The binder covered a patch of helix and loop on a response regulator receiver domain-containing protein from Bacteroidota, where leucines and isoleucines lay between acidic side chains and a loop bearing proline and phenylalanine.

Target sequence: MEQCILIYEDDRDLLELCKIILTGPGRTIKTFNRCENIISDVERFHPDLILMDLWIPEIGGKKAIELVKEDKSNDHIAVILFSANAEIEQISDDIGANDFLKKPFDLMNFKKTVEKHLCN

Starting minibinder, 92 residues: GTYLLVVYILVRYKNGKLVAKRGVPAIEDKDTGKFIPAPAFDFEAEFDSEEELKKVAVEKAREAVEKSPKIRKPVKPEDIVLDLSEFIEPIL

Predicted structure:
Amino acid sequence: MEQCILIYEDDRDLLELCKIILTGPGRTIKTFNRCENIISDVERFHPDLILMDLWIPEIGGKKAIELVKEDKSNDHIAVILFSANAEIEQISDDIGANDFLKKPFDLMNFKKTVEKHLCN
Amino acid sequence: GTYLLVVYILVRYKNGKLVAKRGVPAIEDKDTGKFIPAPAFDFEAEFDSEEELKKVAVEKAREAVEKSPKIRKPVKPEDIVLDLSEFIEPIL
Repeated sequence: MEQCILIYEDDRDLLELCKIILTGPGRTIKTFNRCENIISDVERFHPDLILMDLWIPEIGGKKAIELVKEDKSNDHIAVILFSANAEIEQISDDIGANDFLKKPFDLMNFKKTVEKHLCN
Repeated sequence: GTYLLVVYILVRYKNGKLVAKRGVPAIEDKDTGKFIPAPAFDFEAEFDSEEELKKVAVEKAREAVEKSPKIRKPVKPEDIVLDLSEFIEPIL
């Protein structure tokens, strides 16, 4: 079955690196450098997983995910946060994200973490 | 510290040739395993061998790294000890 991943990251170079690492058969990857339209993106692309930078402008990754989770039909979407913020684990727990990655991170660990949540 | 230049190359095999589309470079700190991404670059070329492609991709990746403000201050070119490249092929 084809998998759809949305990646929200405002660092263009990091966004491109994340995209190419996750590129593979049966995957559609959509990348965004802003998150204000996340509800529309979810409705358009029906993702299986959202990778969200916590400090993405303008509204921030925490608010963006809270908006997605207001609709319980989106509860099946796996959410992974990534940030340099020391409190990322607490924030991940607070919003009910499935996992988190602390920046800077190991690229193989990044790939394994994302793929773990696509197998569900 | 000691650093590795890694470049991920999006390729397709077509008619006995390698068609390279994009290279995505990064510097990995050998001591910590952490990375600093560098600007991606486009190819628009066909290659007869992986060796030829990797050589061109590494040259372009070094240029991208040297131009990156995130890298050039903490990472000197002489501190990069190994060039690695990995091919990413979307399956058709």

Every structure and binding effect here was computed rather than measured, and is at best a plausible estimate.

Initially, binder strand residues Tyr8, Val24, Ala26, Phe35 and Pro37 gathered around target Leu17, while binder Arg22 and Lys70 formed salt bridges. Each variant was made by swapping residues in the template, the best binder so far.

The variant with Phe35 to Trp, Ala38 to Arg and Pro39 to Lys was predicted to bind far worse than the template. Phe35 had rested on target Leu17 and Leu107, with the other two beside target Asp13. No reliable complex emerged, so crowding by tryptophan and loss of proline's rigidity remained only possibilities.

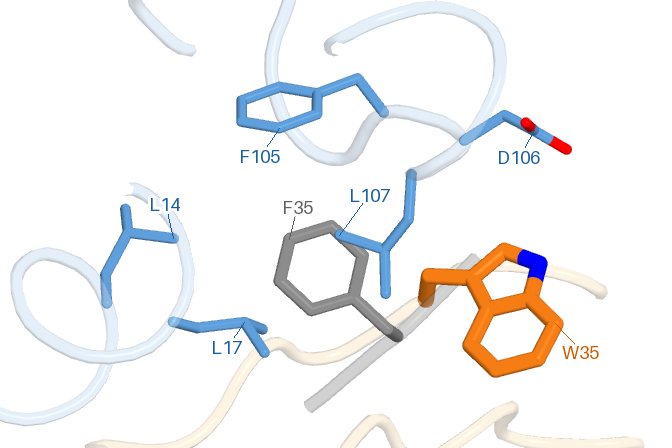
Phe35 to Trp, overlaid on the template's pose near target Leu17, Phe105 and Leu107, with the old side chain gray, the new orange and target residues blue. These views use one predicted model apiece and draw its polar contacts as dashes; only those that persist from model to model count as bonds in the text.

For Val24 to Asn, Lys34 to Leu and Ala38 to Thr, the predicted consequence was much poorer binding, with no dependable placement. Val24 had lain against target Glu16, Leu17 and Ile20, a largely greasy setting that may suit an amide badly, though the accompanying swaps could also have mattered.

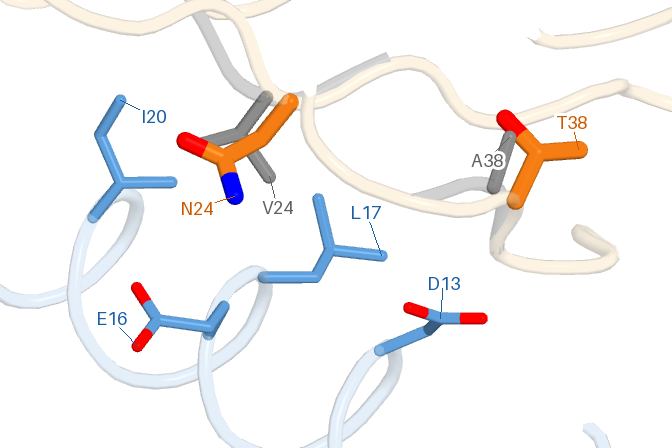
Val24 to Asn and Ala38 to Thr, with target Asp13, Glu16, Leu17 and Ile20.

Lys70 to His with Ile88 to Leu, versus the template: far weaker in the prediction. Lys70 had paired with target Asp11 and Asp13, and Ile88 had touched target Ile20 and Thr23. Histidine, shorter and mostly neutral, would probably forfeit those salt bridges, but the new arrangement was too uncertain to tell.

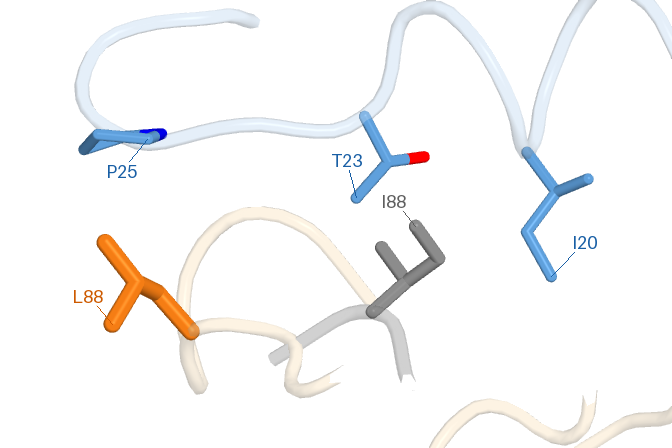
Ile88 to Leu, overlaid on the template's pose near target Ile20, Thr23 and Pro25.

Two swaps were made, Ala26 to Ile and Ile91 to Pro, and computed binding declined steeply. Ala26 had sat against target Leu17, and Ile91 against target Pro25. The variant found no convincing fit, perhaps because isoleucine needed more room than alanine's methyl group.

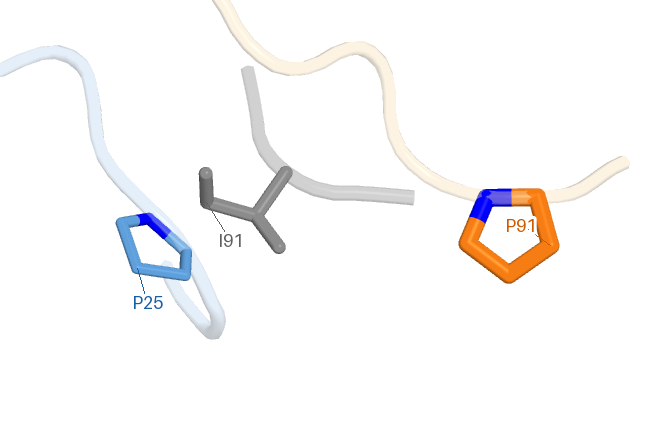
Ile91 to Pro, overlaid on the template's pose beside target Pro25.

Carrying Lys34 to Phe, Glu44 to Asp and Ile91 to Pro, the binder was predicted to bind better, and became the template. Phe34 kept lysine's contact with target Pro104 and added Phe105, plausibly burying more nonpolar surface. Pro91 left target Pro25 and merely grazed its neighbors, while position 44 made no lasting contact. No swap was isolated, but the tolerance of Pro91 cast suspicion on Ile26 in the preceding variant.

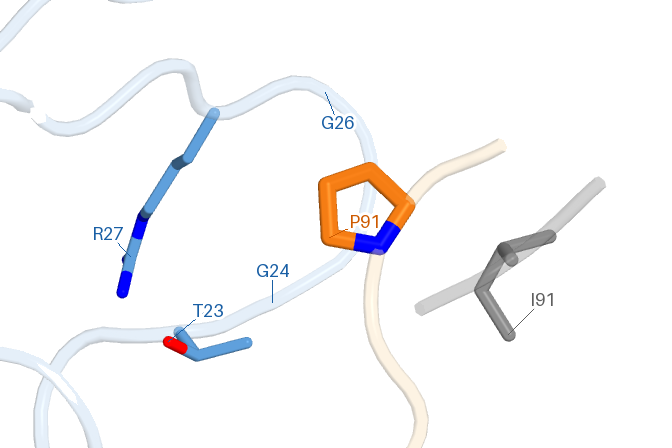
Ile91 to Pro, with the old binder overlaid on the new pose near target Thr23, Gly24, Gly26 and Arg27.

The variant with Lys70 to Arg, Arg72 to Lys and Pro74 to Val was modelled as about as good a binder as the template, which stayed. Arg70 bridged to target Asp11, though no longer Asp13, and the other two positions had no steady contact. Keeping the positive charge may have sufficed.

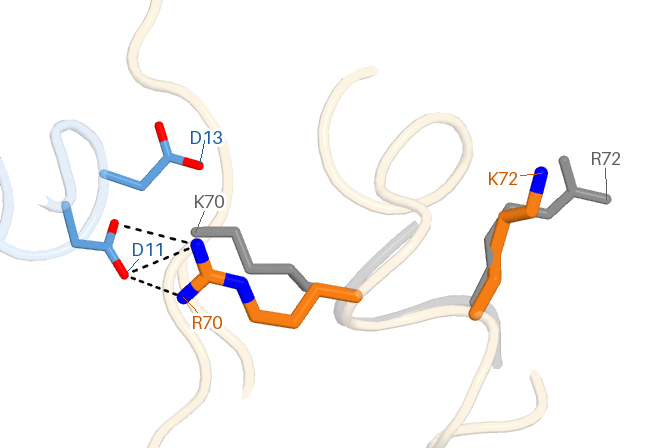
Lys70 to Arg and Arg72 to Lys, with target Asp11 and Asp13.

With Tyr8 to Lys, Gly33 to Gln and Phe35 to Lys, predicted binding worsened greatly, leaving no trustworthy complex. Tyr8 had covered target Leu17, Ile20, Ile21 and Leu107, sharing the leucines with Phe35, while Gly33 had skimmed the target's Phe105 loop. Exchanging rings for charges over hydrophobic surface was probably costly, since charged groups resist losing their water.

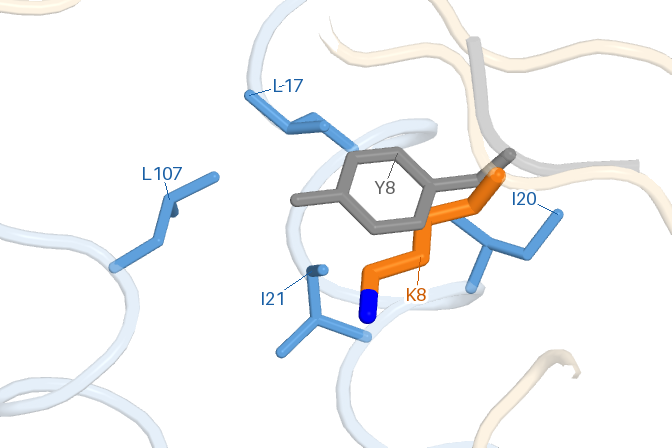
Tyr8 to Lys, overlaid on the template's pose near target Leu17, Ile20, Ile21 and Leu107.

Leu10 to Val, Pro39 to Asn and Pro91 to Trp, against the template: much weaker, as computed. Leu10 and Pro91 had only brushed the target around Thr23, whereas Pro39 had leaned on target Asp13. Removing prolines might have loosened the binder's loops, but without a credible pose the cause stayed open.

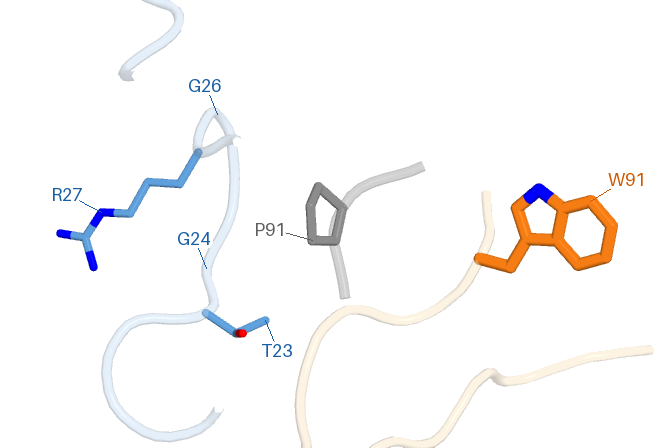
Pro91 to Trp, overlaid on the template's pose near target Thr23, Gly24, Gly26 and Arg27.

The binder received Leu10 to Met and Val24 to Met, and the predicted outcome was a large decline, with no settled placement. Leu10 had lightly touched target Ile20 and Thr23, while Val24 had fitted against the target helix. Methionine preserved hydrophobicity, so the length or branching of these side chains may have mattered.

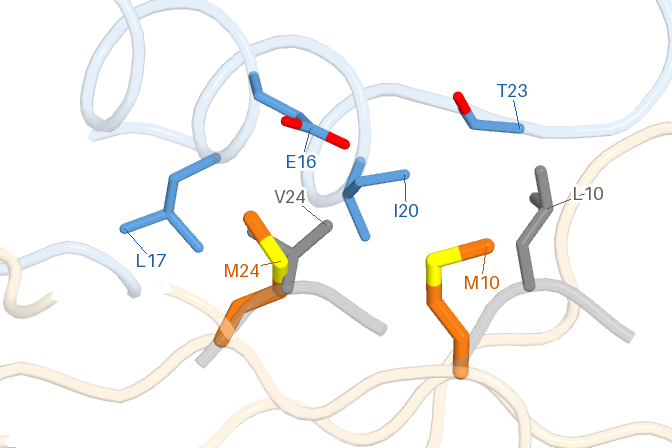
Val24 to Met and Leu10 to Met, with target Glu16, Leu17, Ile20 and Thr23.

Bearing Tyr8 to Arg, Phe34 to Gln and Asp44 to Glu, the binder was expected to bind far worse than the template. Its position became uncertain. Residue 44 had made no steady contact, so the likelier cause was losing the rings that met the target's hydrophobic helix face and its Pro104 and Phe105.

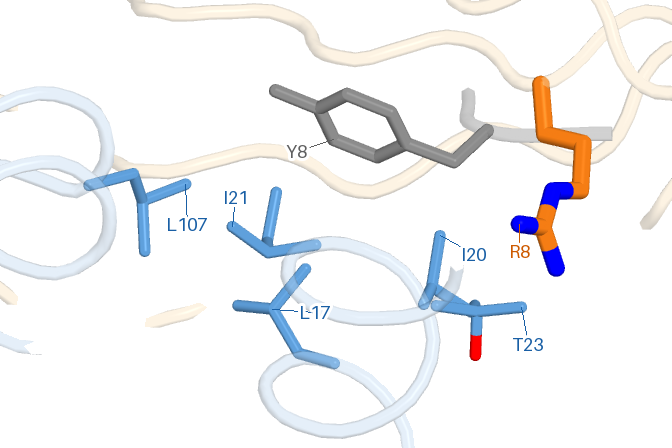
Tyr8 to Arg, with target Leu17, Ile20, Ile21, Thr23 and Leu107.

The Tyr8 to Phe and Ile88 to Leu variant was a worse predicted binder than the template. Phe8 retained tyrosine's partners, but Leu88 kept target Ile20 while losing Thr23, and binder Phe35 lost target Leu17. Either the missing hydroxyl or the altered branching could have disturbed the packing.

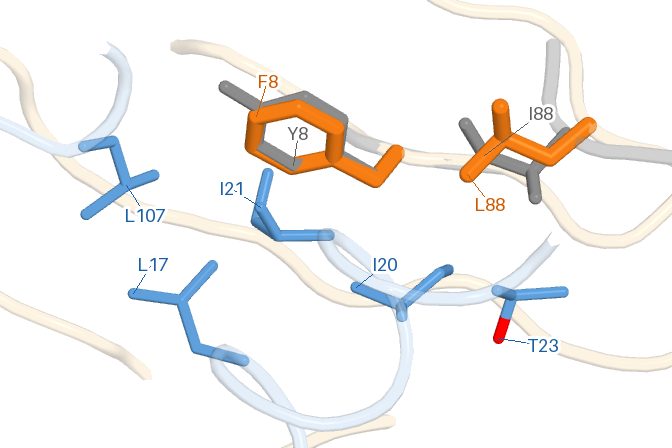
Tyr8 to Phe and Ile88 to Leu, with target Leu17, Ile20, Ile21, Thr23 and Leu107.

For Leu18 to Trp and Asp29 to Arg, predicted binding held roughly level, and the template was kept. Neither strand position engaged the target steadily before or after, which probably explained why added bulk and a reversed charge mattered so little.

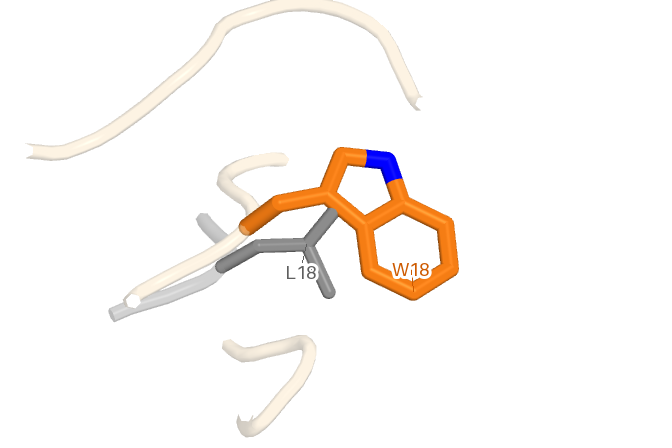
Leu18 to Trp, with no target residue near enough to draw.

Tyr8 to Arg plus Phe34 to Glu, versus the template: far weaker by prediction, with no reliable complex. Charges replaced rings that had covered target Leu17, Ile20, Pro104 and Phe105, among others. This again suggested a preference for nonpolar partners, without separating the two positions.

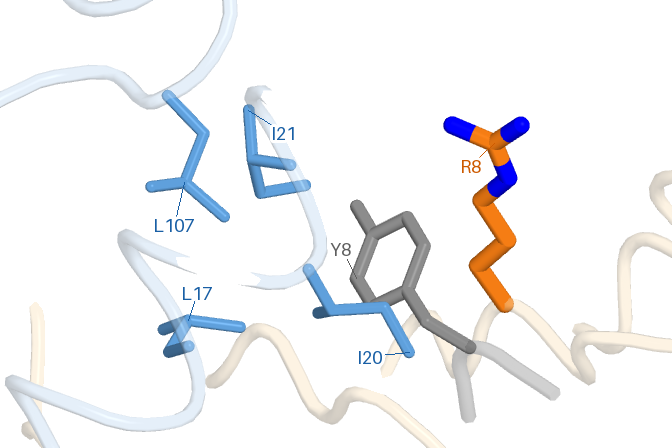
Tyr8 to Arg, overlaid on the template's pose near target Leu17, Ile20, Ile21 and Leu107.

The swaps Ala40 to Gly, Glu89 to Asn and Pro91 to Thr brought essentially no change in computed binding, and were not kept. Gly40 only grazed target Glu16, where alanine had packed, and binder Pro37 lost target Leu17. Asn89 gave up a faint contact with target Thr23, and Thr91 brushed target Pro25. These contacts apparently contributed little.

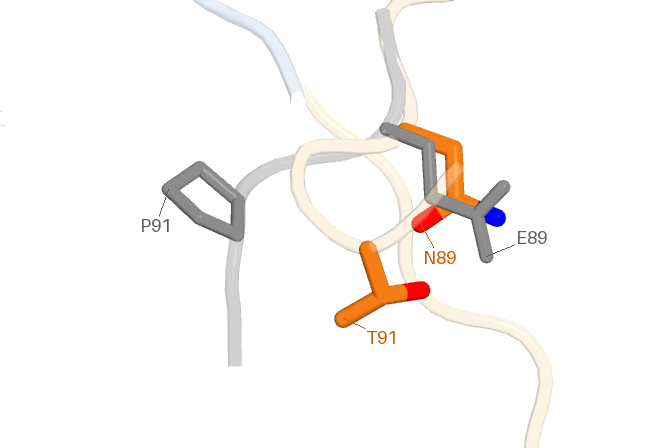
Pro91 to Thr and Glu89 to Asn, with the old binder overlaid on the new pose and no target residue near enough to draw.

Carrying Phe35 to Ile and Ala40 to Tyr, the binder was predicted to bind better, and became the template. Ile35 kept target Leu17 and traded Leu107 for Phe105, with which it also formed a backbone-to-backbone hydrogen bond. Where alanine had met only target Glu16, Tyr40 also lay against Arg12 and Asp13, hydrogen bonding to the former and making a backbone hydrogen bond with the latter. Elsewhere, binder Arg22 gained packing against target Glu16, while Tyr8 lost target Leu107 and Pro39 lost target Asp13. The gains presumably outweighed the losses, though neither swap could be credited alone.

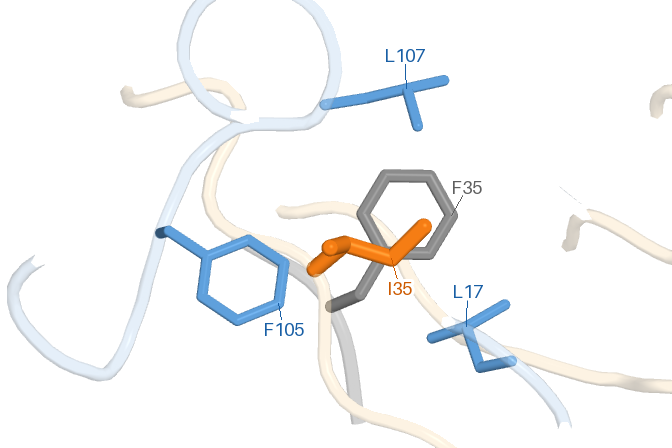
Phe35 to Ile, with target Leu17, Phe105 and Leu107.

The Phe34 to Glu and Tyr40 to Ser variant was a far worse binder in the prediction, and could not be placed reliably. Phe34 had by then spanned target Pro104, Phe105 and Asp106, whose acid might repel glutamate. Serine was probably too small to reproduce tyrosine's reach along the target helix.

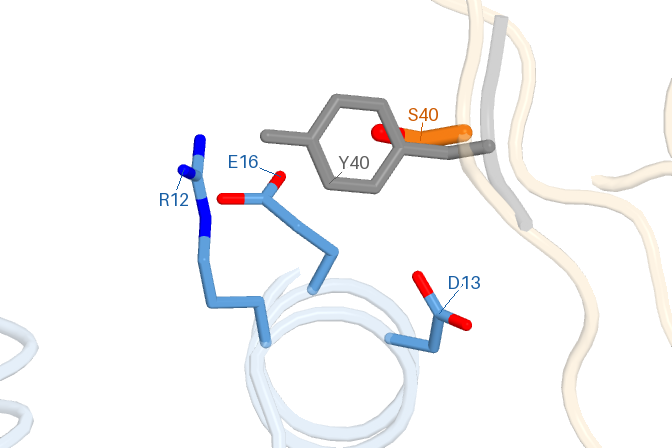
Tyr40 to Ser, with target Arg12, Asp13 and Glu16.

With Val24 to Ala, Ala38 to Gly and Tyr40 to Ala, modelled binding worsened sharply. Ala24 lost target Glu16, Ala40 retained only that residue, and Gly38 still skimmed target Asp13. Binder Ile35 also lost its packing and hydrogen bond with target Phe105, and Tyr8 exchanged target Ile20 for Leu107. Smaller side chains seemed to let the whole interface shift.

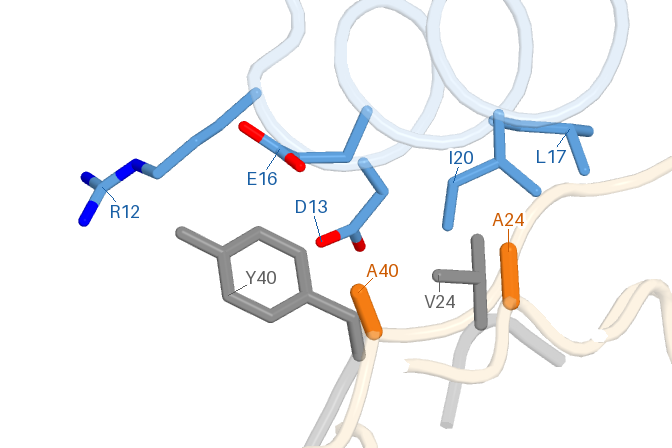
Val24 to Ala and Tyr40 to Ala, with target Arg12, Asp13, Glu16, Leu17 and Ile20.

The best design overall combined Lys34 to Phe, Phe35 to Ile, Ala40 to Tyr, Glu44 to Asp and Ile91 to Pro. It was predicted to bind far better than the start, with a confidently modelled interface.

Final sequence: GTYLLVVYILVRYKNGKLVAKRGVPAIEDKDTGFIIPAPYFDFDAEFDSEEELKKVAVEKAREAVEKSPKIRKPVKPEDIVLDLSEFIEPPL

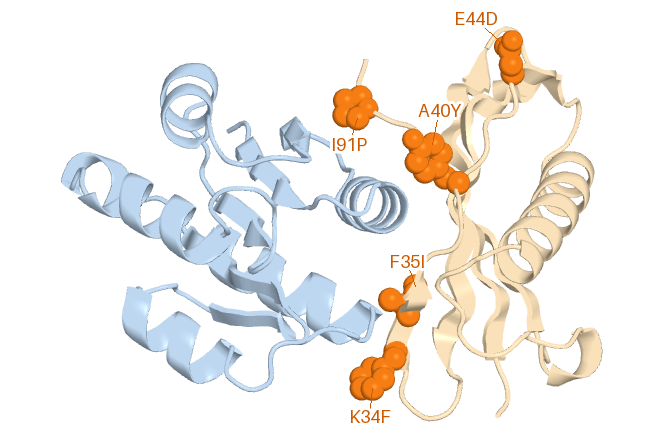
The final complex, with the target pale blue, the binder pale orange and side chains differing from the start as orange spheres.

The predictions favored a closely fitted hydrophobic center over target Leu17, Ile20 and Ile21, supplied by the binder's aromatic Tyr8, compact Val24, small Ala26, Pro37 and branched Ile88. At the target's Pro104 to Asp106 loop, they favored a ring at binder position 34 and isoleucine at 35, with its backbone hydrogen bond. At the target's charged stretch from Asp11 to Glu16, they favored binder Tyr40, able both to pack and to hydrogen bond, alongside positive side chains at 70 and at 22, which was never varied.

Because swaps always came in groups, the warnings remained inferences. The predictions argued against charges at binder positions 8 and 35, glutamate or glutamine at 34, added bulk at 26, replacing Val24 or Pro39, losing the charge at 70, and shrinking Tyr40 once it was in place.